The target is a probable UbiX-like flavin prenyltransferase.

Target sequence: MKIIVGITGATGAIFGIRILQMLKSSEVETHLIMSPWAHATIQHETSYSVKEVEGLADHSYSYKDQAARISSGSYRVDGMIVAPCSMKTLASIRMGLADNLLTRSADVMLKERKKLLLMTRETPLNTIHLENMTALSKMGTIIFPPMPAFYNHPENVNDIIDHLAYRALDQFEIDTLGAKRWDGMKYRTKI

Starting minibinder sequence: GYNFRAWSYEELVEFLFEKLNALLRKNGKAEDGVTKQEVREYIDEISPEYLYSLLRSILRILAQ

Structure prediction before any mutation:
């Protein structure tokens, strides 16, 4: 199984990192694209370096490399997750503005009818944000705002992050229950 | 230190443009450089408080 993971400049870089960790523990082949802004948000919000995050993926691509194989519908991937997804990235995907590898890869997912999940992060939302989400949802995109759940009795922030990552990967039918035992010392949120 | 609250919008744009591109170069991603217009679009999307904390983090990283 091959999954593209995009990390954009919205707050919530830890979600993209945790998803990469769970995919690695599930032996899923990962293709990482970070927006330029993710370089700042990863290091601002977490104790991970960009190099450490790249090391979680099997392949990492330049954001502007539109010649990358994942920009082509003939290169078979099983889906894409954008976590976090900024409102700019949401709007670009909705409008088909594929001027970088991340939005181009998402555009390819839409045209090839592959699963695309967007962890859209903004609050409050305005009508433009909601209309963009609605338009993509009608095309089969999974709109997945990272809203905390409490029915599972989280004891800390890491439990919330894990549950959201688990639920996102469940949309791809990727079993991550074994991955819960994945190296707990790697739960490095910025304190 | 820097008192970003006292800076004009254009000063913040210029500074983030320079410092983010320096961070990208430090991380071996010079080809992913941003333009000033892309910086304006990003600044307009985030809160001022987040921008100020982000700039301080970039400066800390570049000082290493």
């Amino acid at each position: 199984m091959k999954i593209i993971v995009g990390i954009t400049g919205a707050t919530g870089a830890i979600f993209g990192i945790r998803i990469l960790q769970m995919l690695k523990s599930s032996e899923v082949e990962t293709h990482l694209i970070m927006s330029p802004w993710a370089h700042a948000t990863i290091q601002h919000e977490t104790s991970y370096s960009v190099k450490e995050v790249e090391g979680l993926a099997d392949h990492s691509y330049s954001y502007k490399d539109q010649a990358a194989r994942i920009s082509s519908g003939s290169y078979r991937v099983d889906g894409m997750i954008v976590a976090p997804c900024s409102m700019k990235t949401l709007a670009s995907i909705r409008m088909g503005l594929a001027d970088n590898l991340l939005t181009r890869s998402a555009d390819v997912m839409l045209k090839e009818r592959k699963k695309l999940l967007l962890m859209t992060r903004e609050t409050p939302l305005n009508t433009i944000h909601l209309e963009n989400m609605t338009a993509l949802s009608k095309m089969g995109t999974i709109i997945f705002p990272p809203m905390p759940a409490f029915y599972n009795h989280p004891e800390n922030v890491n439990d919330i992050i894990d549950h959201l990552a688990y639920r996102a990967l469940d949309q791809f039918e990727i079993d991550t229950l074994g991955a819960k035992r994945w190296d707990g010392m790697k739960y490095r949120t910025k304190i | 230190g820097y008192n970003f609250r006292a800076w004009s919008y254009e000063e913040l744009v210029e500074f983030l443009f320079e410092k983010l591109n320096a961070l990208l170069r430090k991380n071996g991603k010079a080809e992913d450089g941003v333009t000033k217009q892309e910086v304006r679009e990003y600044i307009d999307e985030i809160s001022p408080e987040y921008l100020y904390s982000l700039l301080r983090s970039i400066l800390r990283i570049l000082a290493q």

Nothing here was measured: all structures and outcomes are computed predictions.

Is Tyr42Leu/Tyr50His likely to make the binder stickier? In the starting design, Tyr42 in helix 2 lies against target Gly9 and Trp37 and hydrogen-bonds to the Gly9 backbone. Tyr50 in helix 3 touches target His44 and hydrogen-bonds to target Glu45.

No, likely far less sticky. Leu42 keeps only target Trp37, and His50 makes no lasting contact. The shorter side chains probably cannot reach the tyrosines' partners, though their separate effects are unknown.

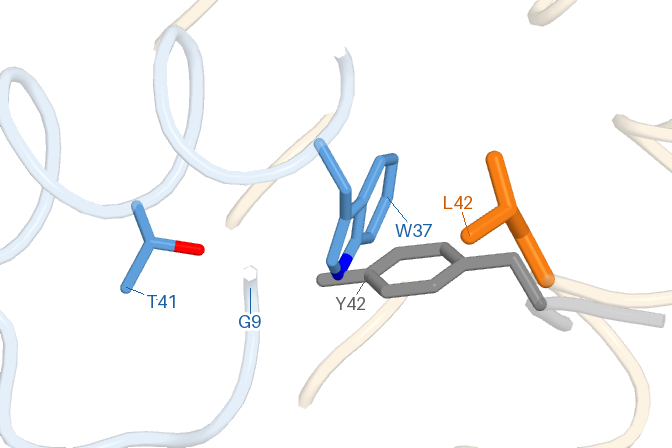
Tyr42Leu near target Gly9, Trp37 and Thr41, with the old side chain gray, the new one orange and target residues blue. Each close-up shows one of several predicted models, with close polar atoms joined by dashes; the text counts only contacts that most of the models share.

What's the likely effect of Glu38Phe/Tyr50Leu? Glu38 in helix 2 only grazes target Trp37 and Lys64, while Tyr50 meets target His44 and Glu45.

Likely a large loss in binding. Phe38 settles against target Pro36, Trp37 and Lys88, but Leu50 merely brushes target His44, which loses its hydrogen bond with binder Ser53. The added packing may be too little to replace the lost polar contacts.

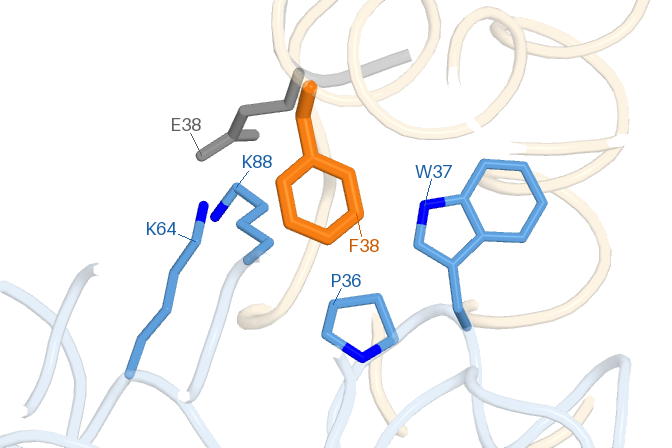
Glu38Phe with target Pro36, Trp37, Lys64 and Lys88.

Is the Trp7Met design predicted to bind better than the current lead, still the starting design? Trp7 sits in a loop and has no regular partner on the target.

No, they are predicted to be about on par. Met7 also makes no lasting contact, which probably explains the indifference. Trp7 stays.

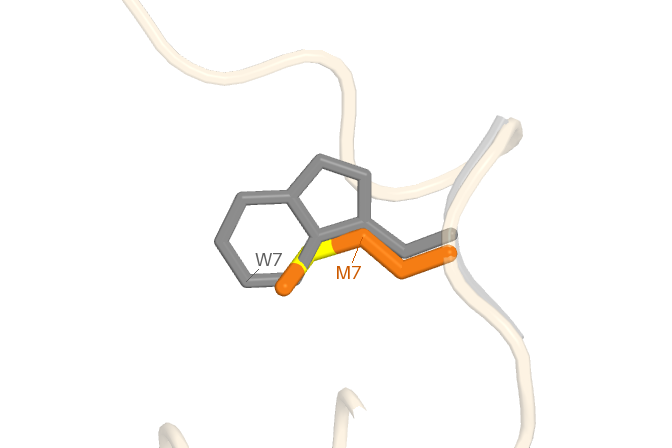
Trp7Met, with no target residue close enough to draw.

Assume Lys29Tyr/Tyr42Phe is introduced. Is binding predicted to drop? Loop residue Lys29 touches target His39 and forms a salt bridge with target Glu54, while Tyr42 engages target Gly9 and Trp37.

Yes, it is predicted to drop sharply. Tyr29 only skims the target, and the salt bridge is gone. Phe42 still rests on target Gly9 and Trp37 but lacks the hydroxyl for the backbone hydrogen bond. Either loss could be responsible.

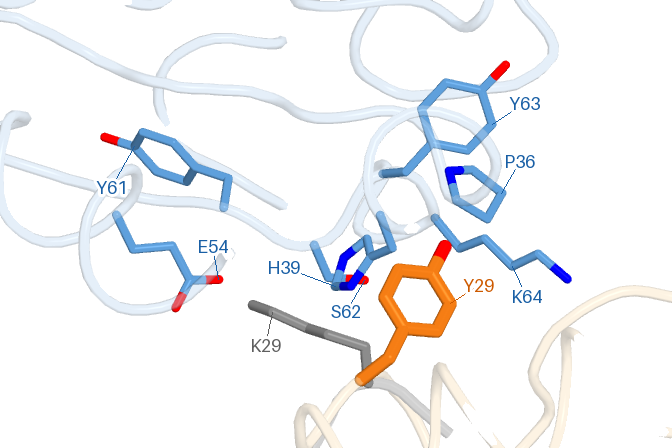
Lys29Tyr with nearby target residues, including Pro36, His39, Glu54, Tyr63 and Lys64.

Is Asn27Asp/Gly33Leu likely to make the binder stickier? Asn27 in helix 1 touches and hydrogen-bonds to target His39, and loop residue Gly33 bonds through its backbone to target Lys64.

Yes, likely stickier, and this design becomes the current lead. Asp27 keeps target His39, adds a hydrogen bond to target Gln43 and touches target Val50. Leu33 preserves the backbone bond, and binder Glu38 gains a salt bridge with target Lys64. The wider polar network may help, but neither mutation can be credited alone.

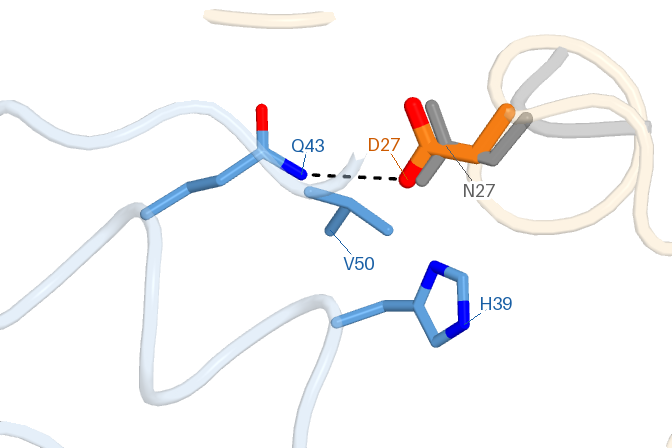
Asn27Asp with target His39, Gln43 and Val50.

What's the likely effect of Lys29Tyr alone on the current lead? It replaces the loop lysine that touches target His39 and pairs with target Glu54.

Likely a gain in binding, and the mutation is kept. Tyr29 lies against target Met34, His39, Val50 and Glu54 and hydrogen-bonds to that glutamate. Broad ring packing plausibly outweighs the salt bridge. This casts suspicion on Tyr42Phe in the earlier pair, although positions 27 and 33 have also changed since then.

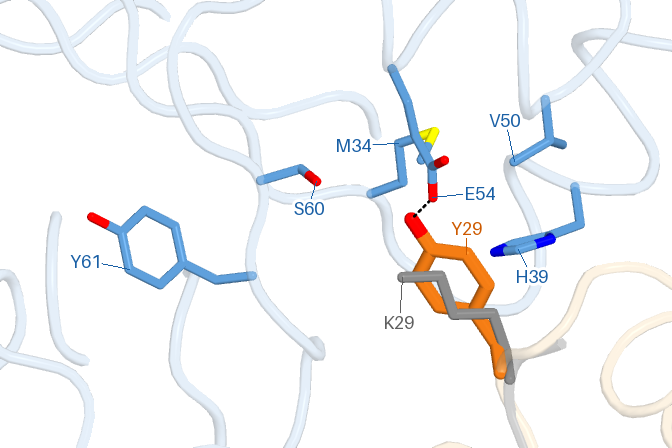
Lys29Tyr with nearby target residues, including Met34, His39, Val50 and Glu54.

Is the Leu24Ala design expected to bind better than the current lead? Leu24 in helix 1 rests against target Pro36 and His39.

No, it is expected to be a far poorer binder. It cannot be placed reliably on the target, so there are no new contacts to interpret. Alanine may leave a gap where leucine supports the interface or the binder's fold.

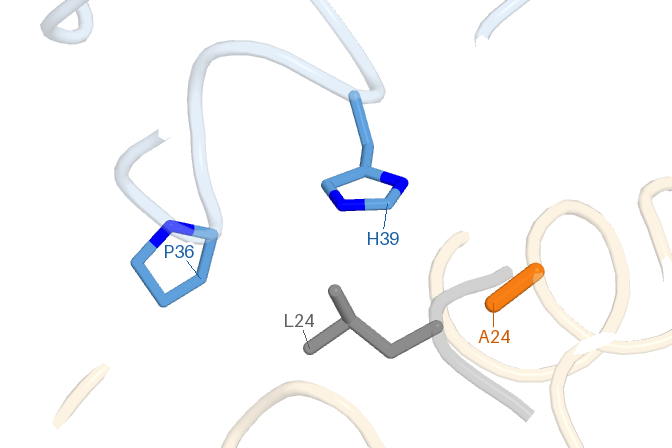
Leu24Ala with target Pro36 and His39.

Assume Leu24Thr/Tyr50Lys is introduced. Is binding predicted to drop? Leu24 covers target Pro36 and His39, while Tyr50 now touches target Thr11 and hydrogen-bonds to target Glu45.

Yes, it is predicted to drop steeply. Again no trustworthy bound arrangement emerges. Threonine, like alanine, may be too small for position 24, but the lysine could also contribute.

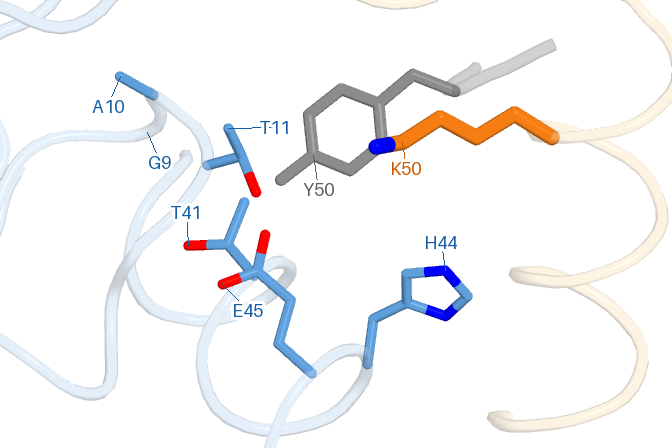
Tyr50Lys with nearby target residues, including Thr11, His44 and Glu45.

Is Leu55Met/Arg56Lys likely to make the binder stickier? Both residues lie in helix 3, and neither keeps contact with the target.

Yes, likely stickier, and both mutations join the current lead. Met55 and Lys56 make no lasting target contact either, so the contacts do not explain the gain.

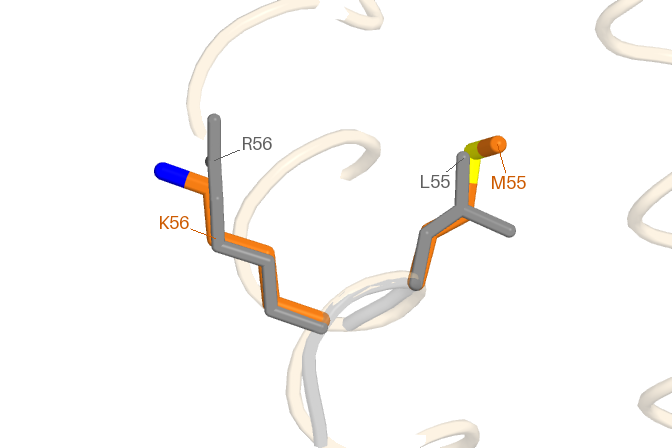
Leu55Met/Arg56Lys, with no target residue close enough to draw.

What's the likely effect of Asp27Asn/Tyr42Phe? Asp27 engages target His39, Gln43 and Val50, while Tyr42 touches target Gly9 and Trp37 and bonds to the Gly9 backbone.

Likely a loss in binding. Asn27 keeps the aspartate's contacts, whereas Phe42 holds only target Trp37. The missing hydroxyl is the likelier cause, consistent with the other replacements of Tyr42, though removing the charge at position 27 may matter too.

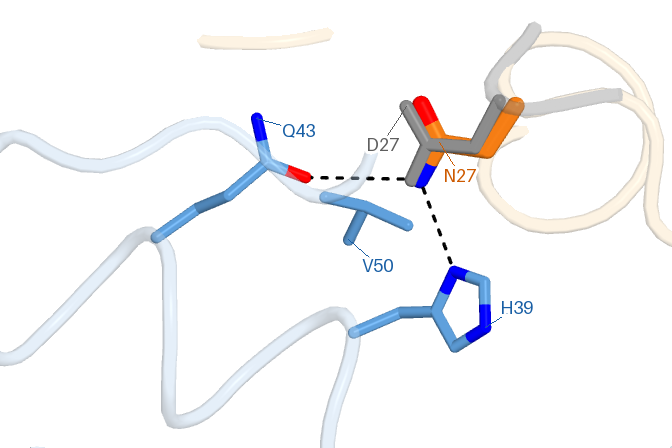
Asp27Asn with target His39, Gln43 and Val50.

Is the Leu23Ile design predicted to be a better binder than the current lead? Leu23 in helix 1 sits against target His39 and Ala40.

No, it is predicted to be poorer. Ile23 only grazes target His39 and Gln43, and binder Tyr29 loses target Val50. Isoleucine is as large as leucine but branches nearer the backbone, which suggests that shape matters here.

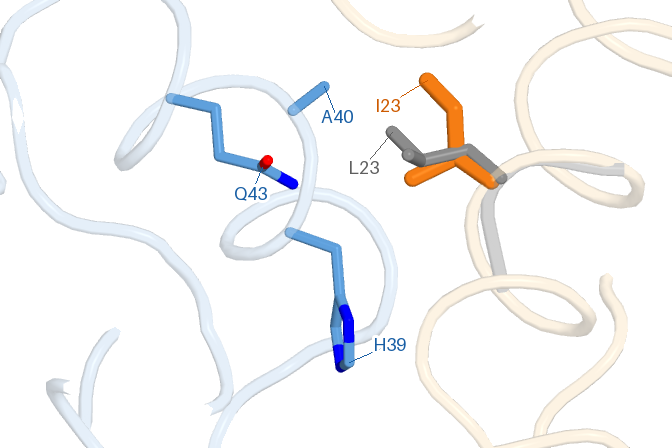
Leu23Ile with target His39, Ala40 and Gln43.

Suppose Leu23Thr/Tyr50Arg is introduced. Is binding predicted to drop? Leu23 meets target His39 and Ala40, and Tyr50 meets target Thr11 and Glu45.

Yes, it is predicted to drop a long way. Arg50 hydrogen-bonds to target Thr41 and forms a salt bridge with target Glu45, but Thr23 scarcely reaches target Gln43, and binder Tyr42 lets go of target Gly9. The new charge pair apparently cannot offset the disrupted fit.

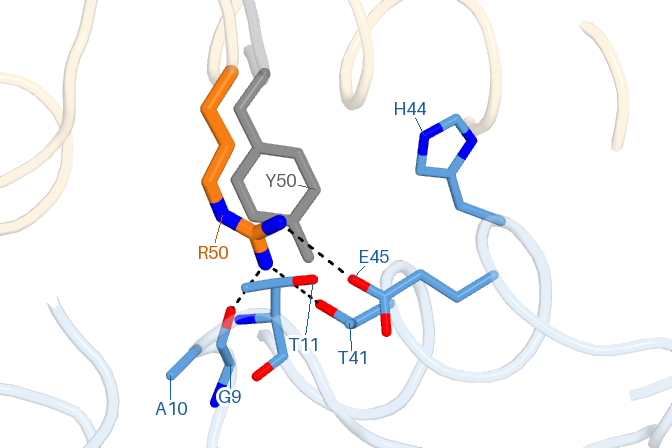
Tyr50Arg with nearby target residues, including Gly9, Thr11, Thr41 and Glu45.

Is Leu20Phe/Tyr29Asn likely to make the binder stickier? Leu20 in helix 1 touches target Trp37, and Tyr29 spans target Met34, His39, Val50 and Glu54.

No, likely far less sticky. Phe20 reaches target Pro36, Trp37 and Ala40, but Asn29 touches and hydrogen-bonds only to target His39, and binder Tyr42 loses target Gly9. Removing the loop's ring probably costs packing, and the bulkier Phe20 may shift the binder.

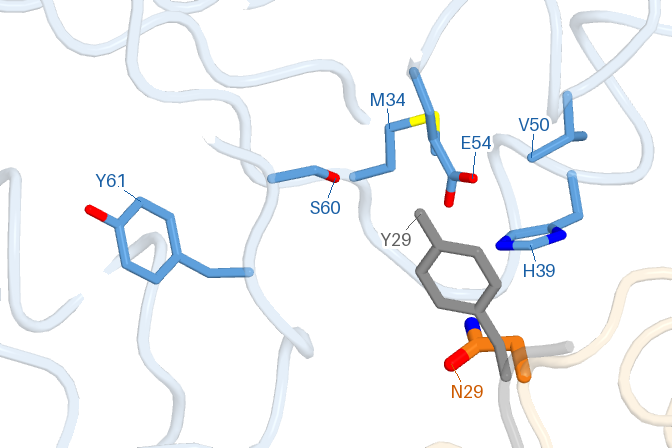
Tyr29Asn with nearby target residues, including Met34, His39, Val50 and Glu54.

What's the likely effect of Asp27Glu? Asp27 hydrogen-bonds to target His39 and Gln43 and lies against target His39 and Val50.

Likely a loss in binding. Glu27 retains only the bond to target Gln43, and binder Leu23 and Leu24 both lose packing. Since the charge is unchanged, the extra length probably spoils the close fit of helix 1.

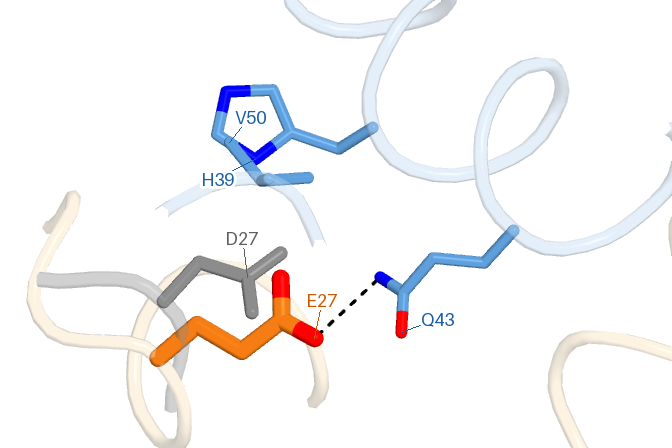
Asp27Glu with target His39, Gln43 and Val50.

Is the Ser53Gln design expected to bind better than the current lead? Ser53 in helix 3 hydrogen-bonds to target His44.

No, they are expected to be roughly on par, so Ser53 stays. Gln53 keeps the bond and also leans on target His44. Either polar side chain seems able to serve, with little benefit from the extra contact.

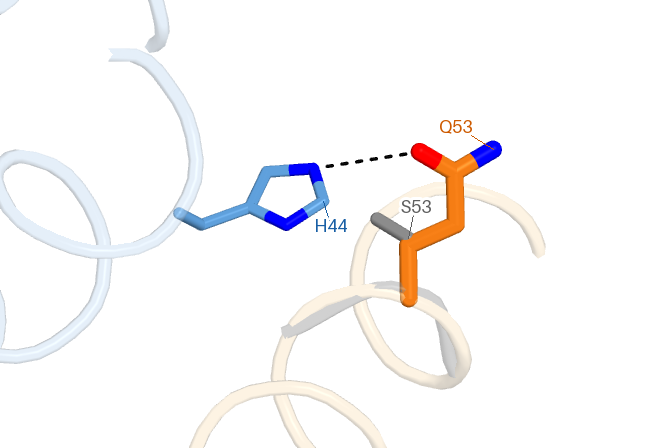
Ser53Gln with target His44.

The best design overall carries Asn27Asp/Lys29Tyr/Gly33Leu/Leu55Met/Arg56Lys. It is predicted to bind far better than the starting design, and its interface is modelled with confidence.

Final sequence: GYNFRAWSYEELVEFLFEKLNALLRKDGYAEDLVTKQEVREYIDEISPEYLYSLMKSILRILAQ

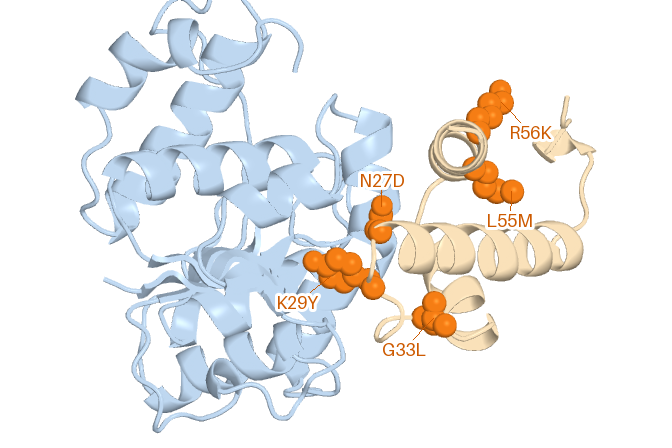
The final complex, with the target pale blue, the binder pale orange and side chains that differ from the start as orange spheres.

Against this target, the predictions favor a closely fitted hydrophobic face on helix 1, with binder Leu16, Leu20, Leu23 and Leu24 covering target Pro36, Trp37, His39 and Ala40. Single mutations support leucine at both 23 and 24. Beside this face, they favor a short hydrogen-bonding side chain at 27, aspartate in the best design, for target His39 and Gln43. With Asp27 and Leu33 present, they prefer tyrosine at 29, spread over target Met34, His39, Val50 and Glu54.

On the other helices, the predictions favor keeping Tyr42, bonded to the backbone of target Gly9, and Tyr50, bonded to target Glu45. Every design replacing either fares worse, although each also carries another mutation. Position 53 accepts serine or glutamine, position 7 tolerates methionine, and Met55 with Lys56 is favored for no evident reason.

The predictions argue against shrinking Leu24, branching position 23 near the backbone, lengthening Asp27, or giving up the interface tyrosines, even when a design gains packing or a salt bridge in exchange.